A minibinder for a DUF2584 domain-containing protein

A site that mixes exposed hydrophobic side chains, open strand backbone and charged loops poses a problem of balance: a partner must cover the nonpolar surface while compensating the polar groups it separates from water. The DUF2584 domain-containing protein from Bacillaceae presents such a site. All structures and outcomes described here are computed, and none has been measured.

Target sequence: MPMTMQANLVTTGREKRLEGNVFEVSLDGYMLFILDHPVPVQKKENSSPVGKAVIKELTWKEDTTHLVYELIDLHSVN

Starting binder, 92 residues: SILAAQFYALVDEVAAVLDELFQDPGGSPDRLLRGLKRIIRKLRRLLRKAKKVDAYLAKMIKTLIKTLETFVEAVENGGKGSKTVNSASDND

The two are predicted to dock like this:
């Protein structure tokens, strides 16, 4: 089971808005991210980033990583 | 800053320790745990320096320490239950 430190957040289009610019996503496997520091966020591995995520929470459970993050620095919101 | 560069070098060390486990699937978790604990000690020393001059970097260092300690606990506990890490300053 791979454990990697991730430079980018790839959401696979599965992100859900909680409120405002705050989102959640669950990813397969245990992943480590830097919290409180903007990282590029993209929908697919080969896509251009849509903005940056500031990750606020990581949860590891049952070989998944659940993230809560704030989306900032959007390239195209409208 | 020099301290920020040292922080990102330690982030790279974390990635290397984790990649070692991926490259050696029959490897012992004890090596992973020792590697992460060594990096945690280095982060604590860096935190003391950063607290004096860069509160934002100090917050990132504190949060990474907590993240790694929580992960070490999850591995030592055999992956049972869930483990959660929050931003160091956002839960006050």

In the starting model, binder helix 1 lies along the target's N-terminal residues and Ile34, while helix 3 runs from target Asp36 and His37 to Trp60. A short binder strand pairs with the backbone of target Leu58 and Trp60. Each round makes one replacement in the best design so far.

Round 1 tries T67F in helix 3, and the predicted effect is negative. Binder Thr67 rests against target Trp60; with phenylalanine there, the binder cannot be placed reliably. The ring may be too large for the space, and threonine stays.

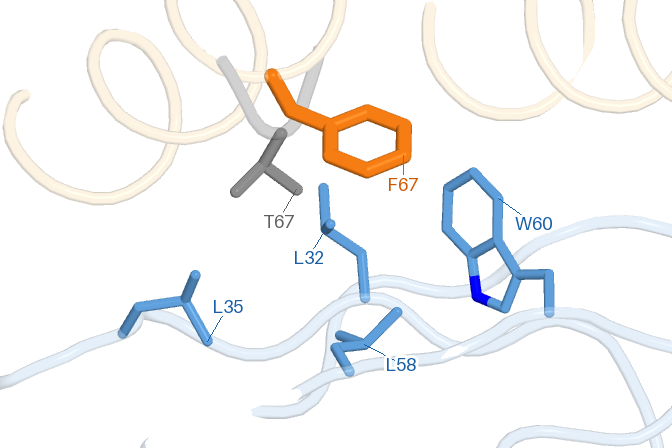
T67F beside target Leu32, Leu35, Leu58 and Trp60, with the old side chain gray, the new one orange and target residues blue. Dashes in these pictures mark polar contacts in a single prediction; the text counts only contacts that most of the models share.

In round 2, Y56T in helix 3 is predicted to be neutral. The tyrosine hydrogen-bonds to the backbone of target Asp36, whereas threonine makes no lasting contact. That bond appears dispensable, though the replacement is not kept.

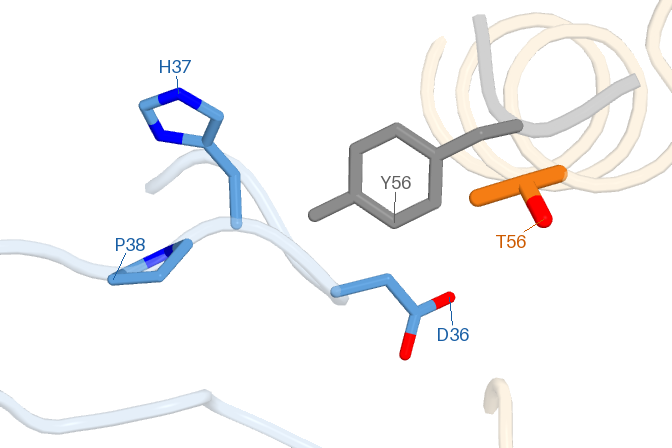
Y56T near target Asp36, His37 and Pro38.

Round 3 places K83V in the binder strand, with no appreciable predicted change. The pose shifts, but either residue hydrogen-bonds to target Trp60 backbone to backbone, which may explain the tolerance. Lysine remains.

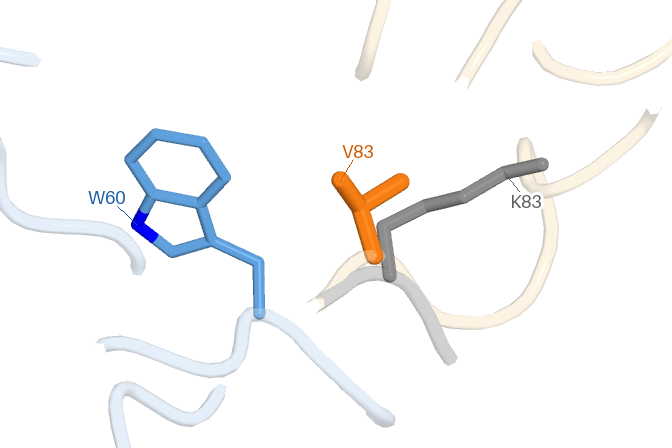
K83V beside target Trp60.

T67M, in round 4, brings a predicted loss and is dropped. Threonine's contact with target Trp60 again gives way to an uncertain binding mode. Since flexible methionine fails along with phenylalanine, size is the likely constraint.

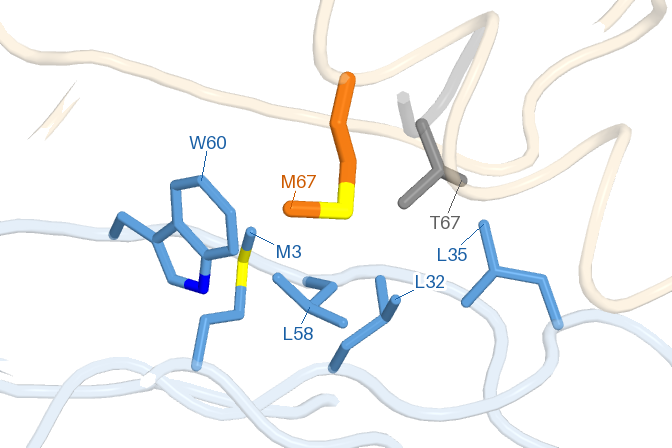
T67M among target Met3, Leu32, Leu35, Leu58 and Trp60.

Round 5 tests K59R in helix 3, and the predicted effect is negligible. Lysine only grazes target Asp36, while arginine forms a salt bridge with it. An exposed ion pair may recover little more than it costs in lost hydration. Lysine is retained.

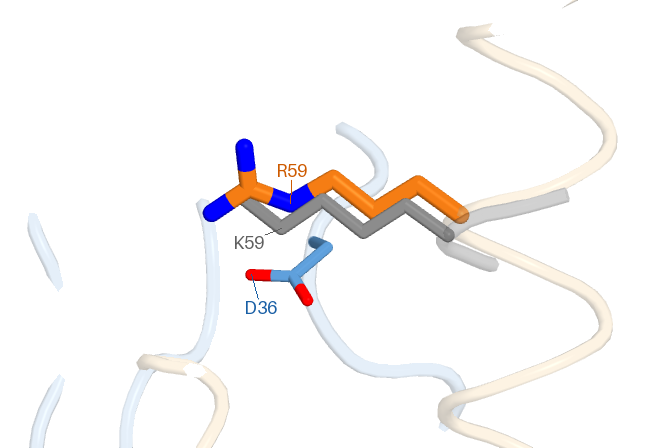
K59R beside target Asp36.

In round 6, F71W in helix 3 is predicted to be deleterious. Binder Phe71 nestles against target Met3 and Trp60, and the tryptophan variant finds no dependable placement. The larger ring probably does not fit, and phenylalanine stays.

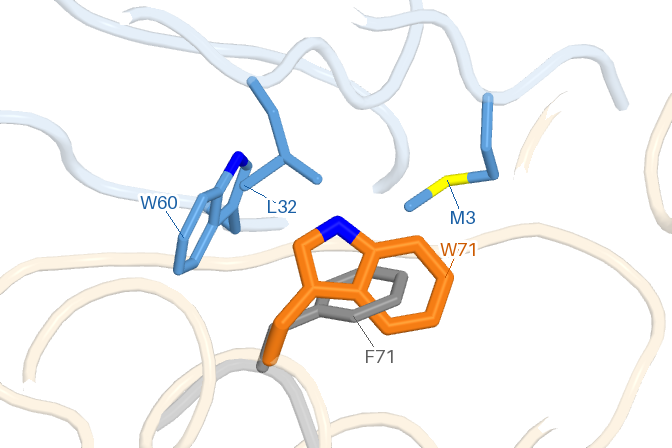
F71W, laid onto the earlier design's pose, with target Met3, Leu32 and Trp60.

Round 7 makes D90N in the binder's terminal loop and leaves predicted binding about level. Neither side chain steadily engages the target, so the charge seems unimportant. The starting sequence is still the best design so far.

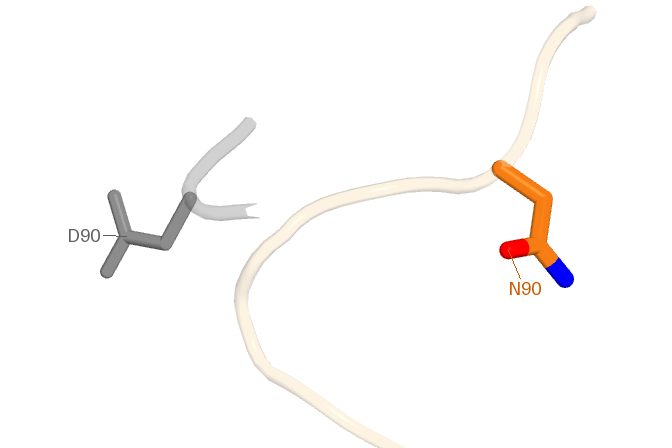
D90N, with the old binder laid onto the new pose and no target residue close enough to draw.

Round 8 tries F22N in helix 1, and the predicted effect is positive. Phenylalanine leans on target Pro2, whereas asparagine hydrogen-bonds to the backbone of target Met3, suggesting that this exposed backbone suits a small amide. Binder Leu18, Val75 and Val85 also gain contacts with target Met5, Met3 and Leu58, respectively. Asn22 is carried forward.

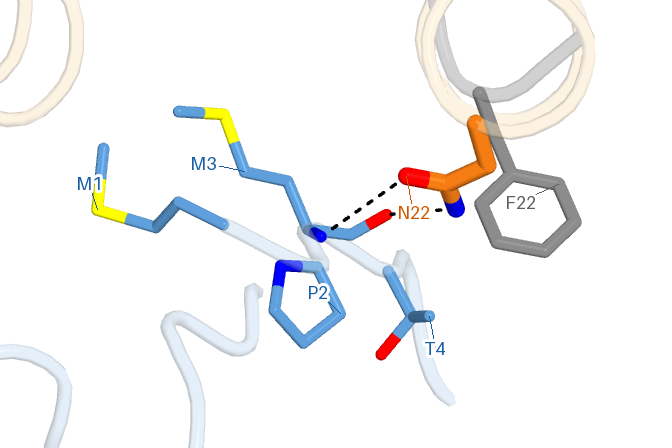
F22N beside target Met1, Pro2, Met3 and Thr4.

N22E, in round 9, gives a predicted loss. Glutamate settles against target Met1 and gives up the bond to Met3. Unlike an amide, its carboxylate cannot donate a hydrogen bond, which may be the cause, along with its extra length. Asparagine stays.

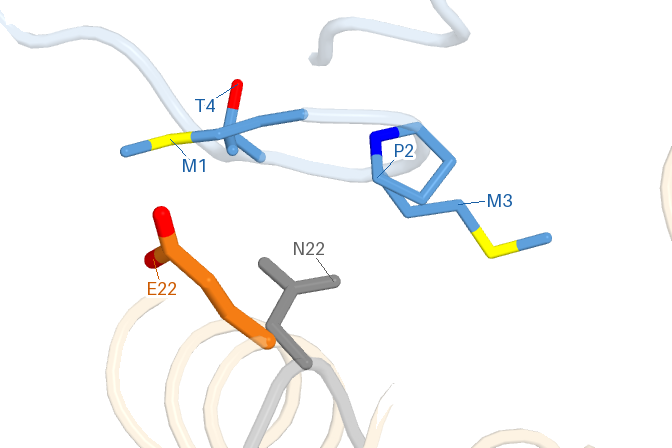
N22E beside target Met1, Pro2, Met3 and Thr4.

In round 10, S87A, just beyond the binder strand, is predicted to be beneficial. Alanine forfeits serine's hydrogen bond to target Asp36 but keeps the backbone pairing with Lys56 and fits against Leu35, Asp36 and Lys56. Binder Lys59 now forms a salt bridge with Asp36, so the methyl group may improve packing while the carboxylate finds another partner. Ala87 is adopted.

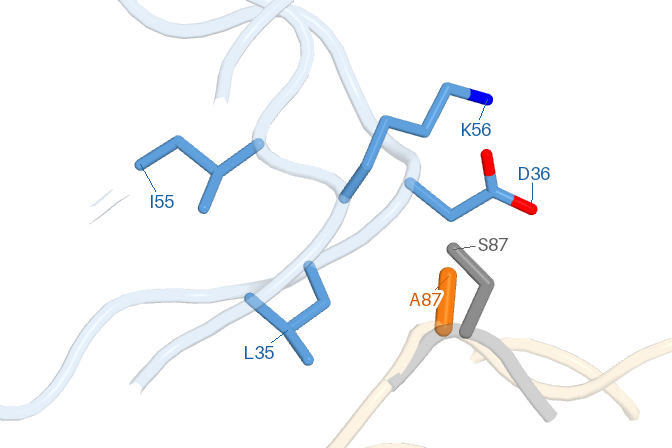
S87A among target Leu35, Asp36, Ile55 and Lys56.

Round 11 tests F71I, with a negative predicted effect. By now binder Phe71 touches target Met3, Tyr30, Leu32 and Trp60. Isoleucine misses Tyr30, and binder Leu18 loses target Thr4 and Met5. Together with the tryptophan result, this suggests a pocket matched to a phenyl ring, and phenylalanine is retained.

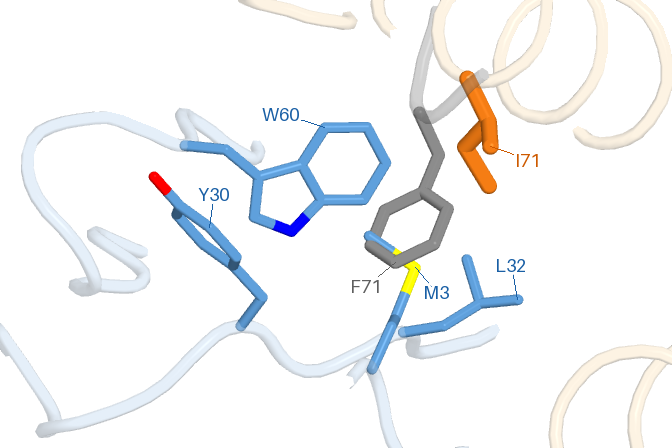
F71I among target Met3, Tyr30, Leu32 and Trp60.

A88Q, made in the terminal loop in round 12, is predicted to be neutral and is not kept. Neither residue holds a contact with the target, so glutamine's amide apparently has nothing to contribute.

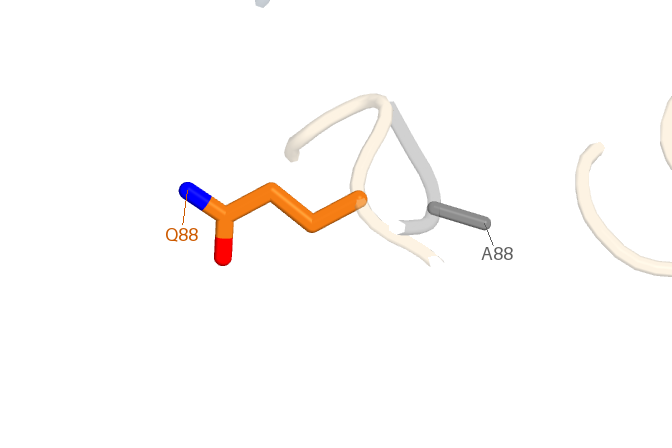
A88Q, with no target residue close enough to draw.

Round 13 places T63N in helix 3, for a predicted gain. Both side chains lie against target Leu35, and binder Leu68 loses its contact with target Leu32. The contacts do not explain the improvement. Asn63 joins the best design so far.

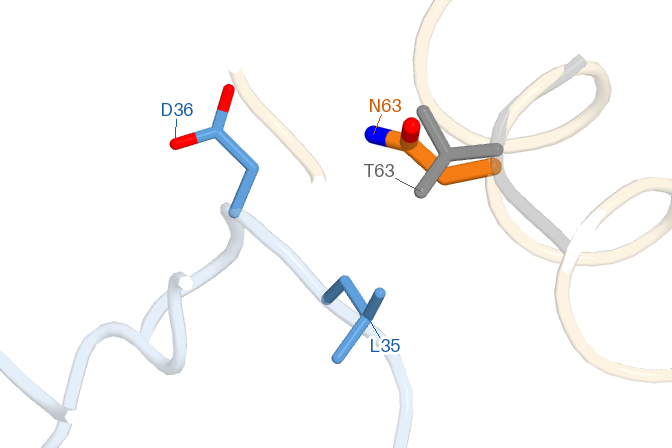
T63N beside target Leu35 and Asp36.

In round 14, the predicted effect of T70L in helix 3 is negative. Threonine sits against target Trp60, but leucine only brushes it. Although binder Lys83 gains packing with Trp60, binder Phe71 loses target Tyr30. Fit seems to matter more than hydrophobicity here, and threonine remains.

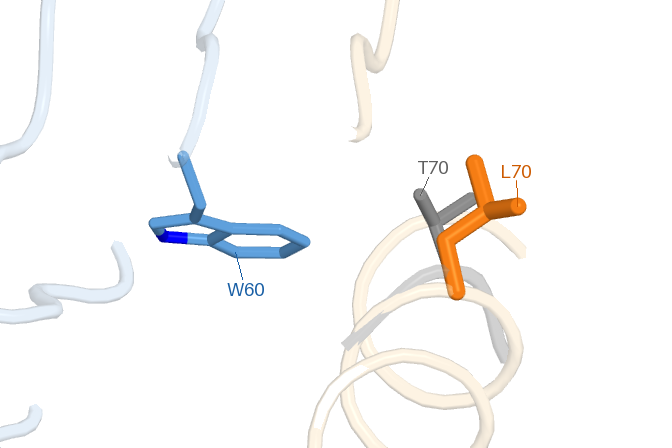
T70L beside target Trp60.

Round 15 tries V14M in helix 1, and the predicted loss is large. Methionine keeps valine's contact with target Met5 and also reaches Leu32, but binder Phe7, Val11 and Leu18 part from target Ile34, Met5 and Met3, respectively. The longer side chain plausibly props the helix away from the surface. Valine stays.

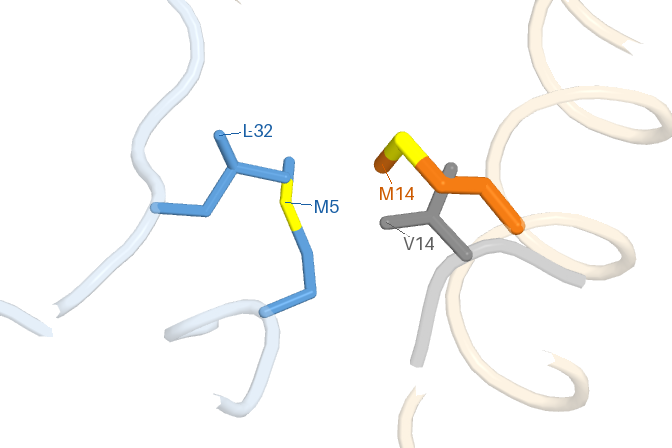
V14M beside target Met5 and Leu32.

In round 16, A74F in helix 3 is predicted to be beneficial. Alanine has no stable contact, whereas phenylalanine reaches target Tyr30 and Trp60, probably filling vacant space beside these aromatic rings. Binder Thr67 gains target Leu32, while binder Val75 loses target Met3. Phe74 is carried forward.

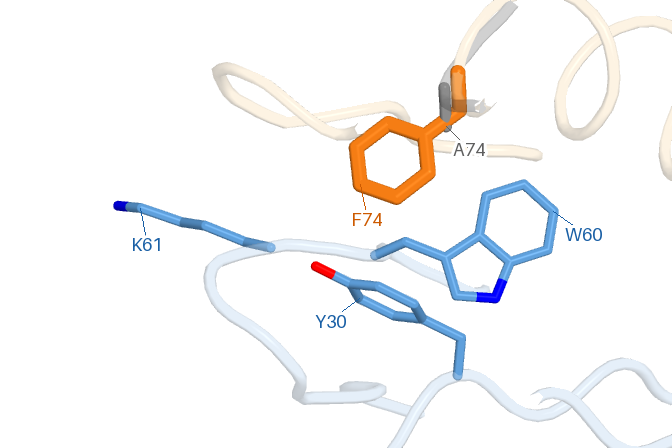
A74F beside target Tyr30, Trp60 and Lys61.

Round 17 makes the reversion N22F, which brings a predicted loss. The hydrogen bond to the backbone of target Met3 is exchanged for nonpolar contact with Pro2. The preference for asparagine thus survives the intervening replacements, and it is kept.

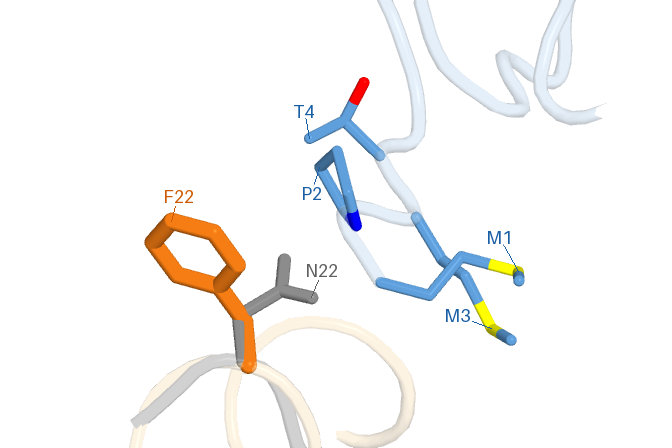
N22F beside target Met1, Pro2, Met3 and Thr4.

The best design overall is F22N/T63N/A74F/S87A, with a large predicted gain over the start and a confidently modelled interface.

Final sequence: SILAAQFYALVDEVAAVLDELNQDPGGSPDRLLRGLKRIIRKLRRLLRKAKKVDAYLAKMIKNLIKTLETFVEFVENGGKGSKTVNAASDND

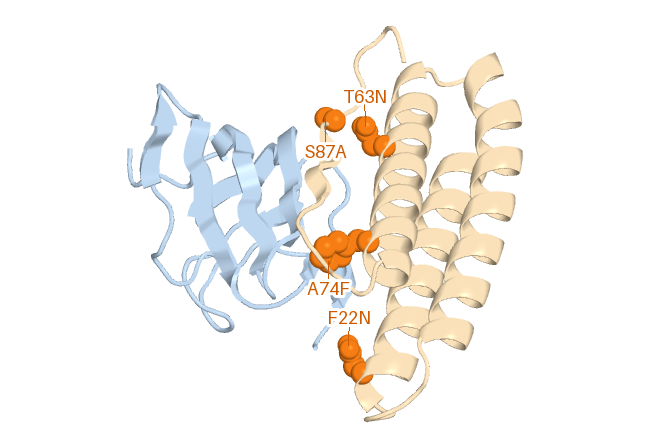
The whole final complex, with the target pale blue, the binder pale orange and the side chains that differ from the start as orange spheres.

The predictions favor a binder that closely covers the hydrophobic patch formed by target Met3, Tyr30, Leu32 and Trp60. On helix 3, that means phenylalanine at positions 71 and 74, with compact threonines at 67 and 70. On helix 1, Val11, Val14 and Leu18 cover target Met5. Around this core, the models prefer binder Asn22 for its bond to the target Met3 backbone, binder Ala87 against target Asp36 and Lys56, and, for unclear reasons, binder Asn63 beside target Leu35. Binder positions 83, 85 and 87 pair through their backbones with target Trp60, Leu58 and Lys56.

The predictions disfavor the bulkier side chains tried at binder positions 14, 67 and 70, tryptophan or isoleucine at 71, and phenylalanine or glutamate at 22. The replacements at 56, 59, 83, 88 and 90 make little difference. Added bulk is favored where it reaches uncovered aromatic surface, and is best avoided where the modelled core is already in contact.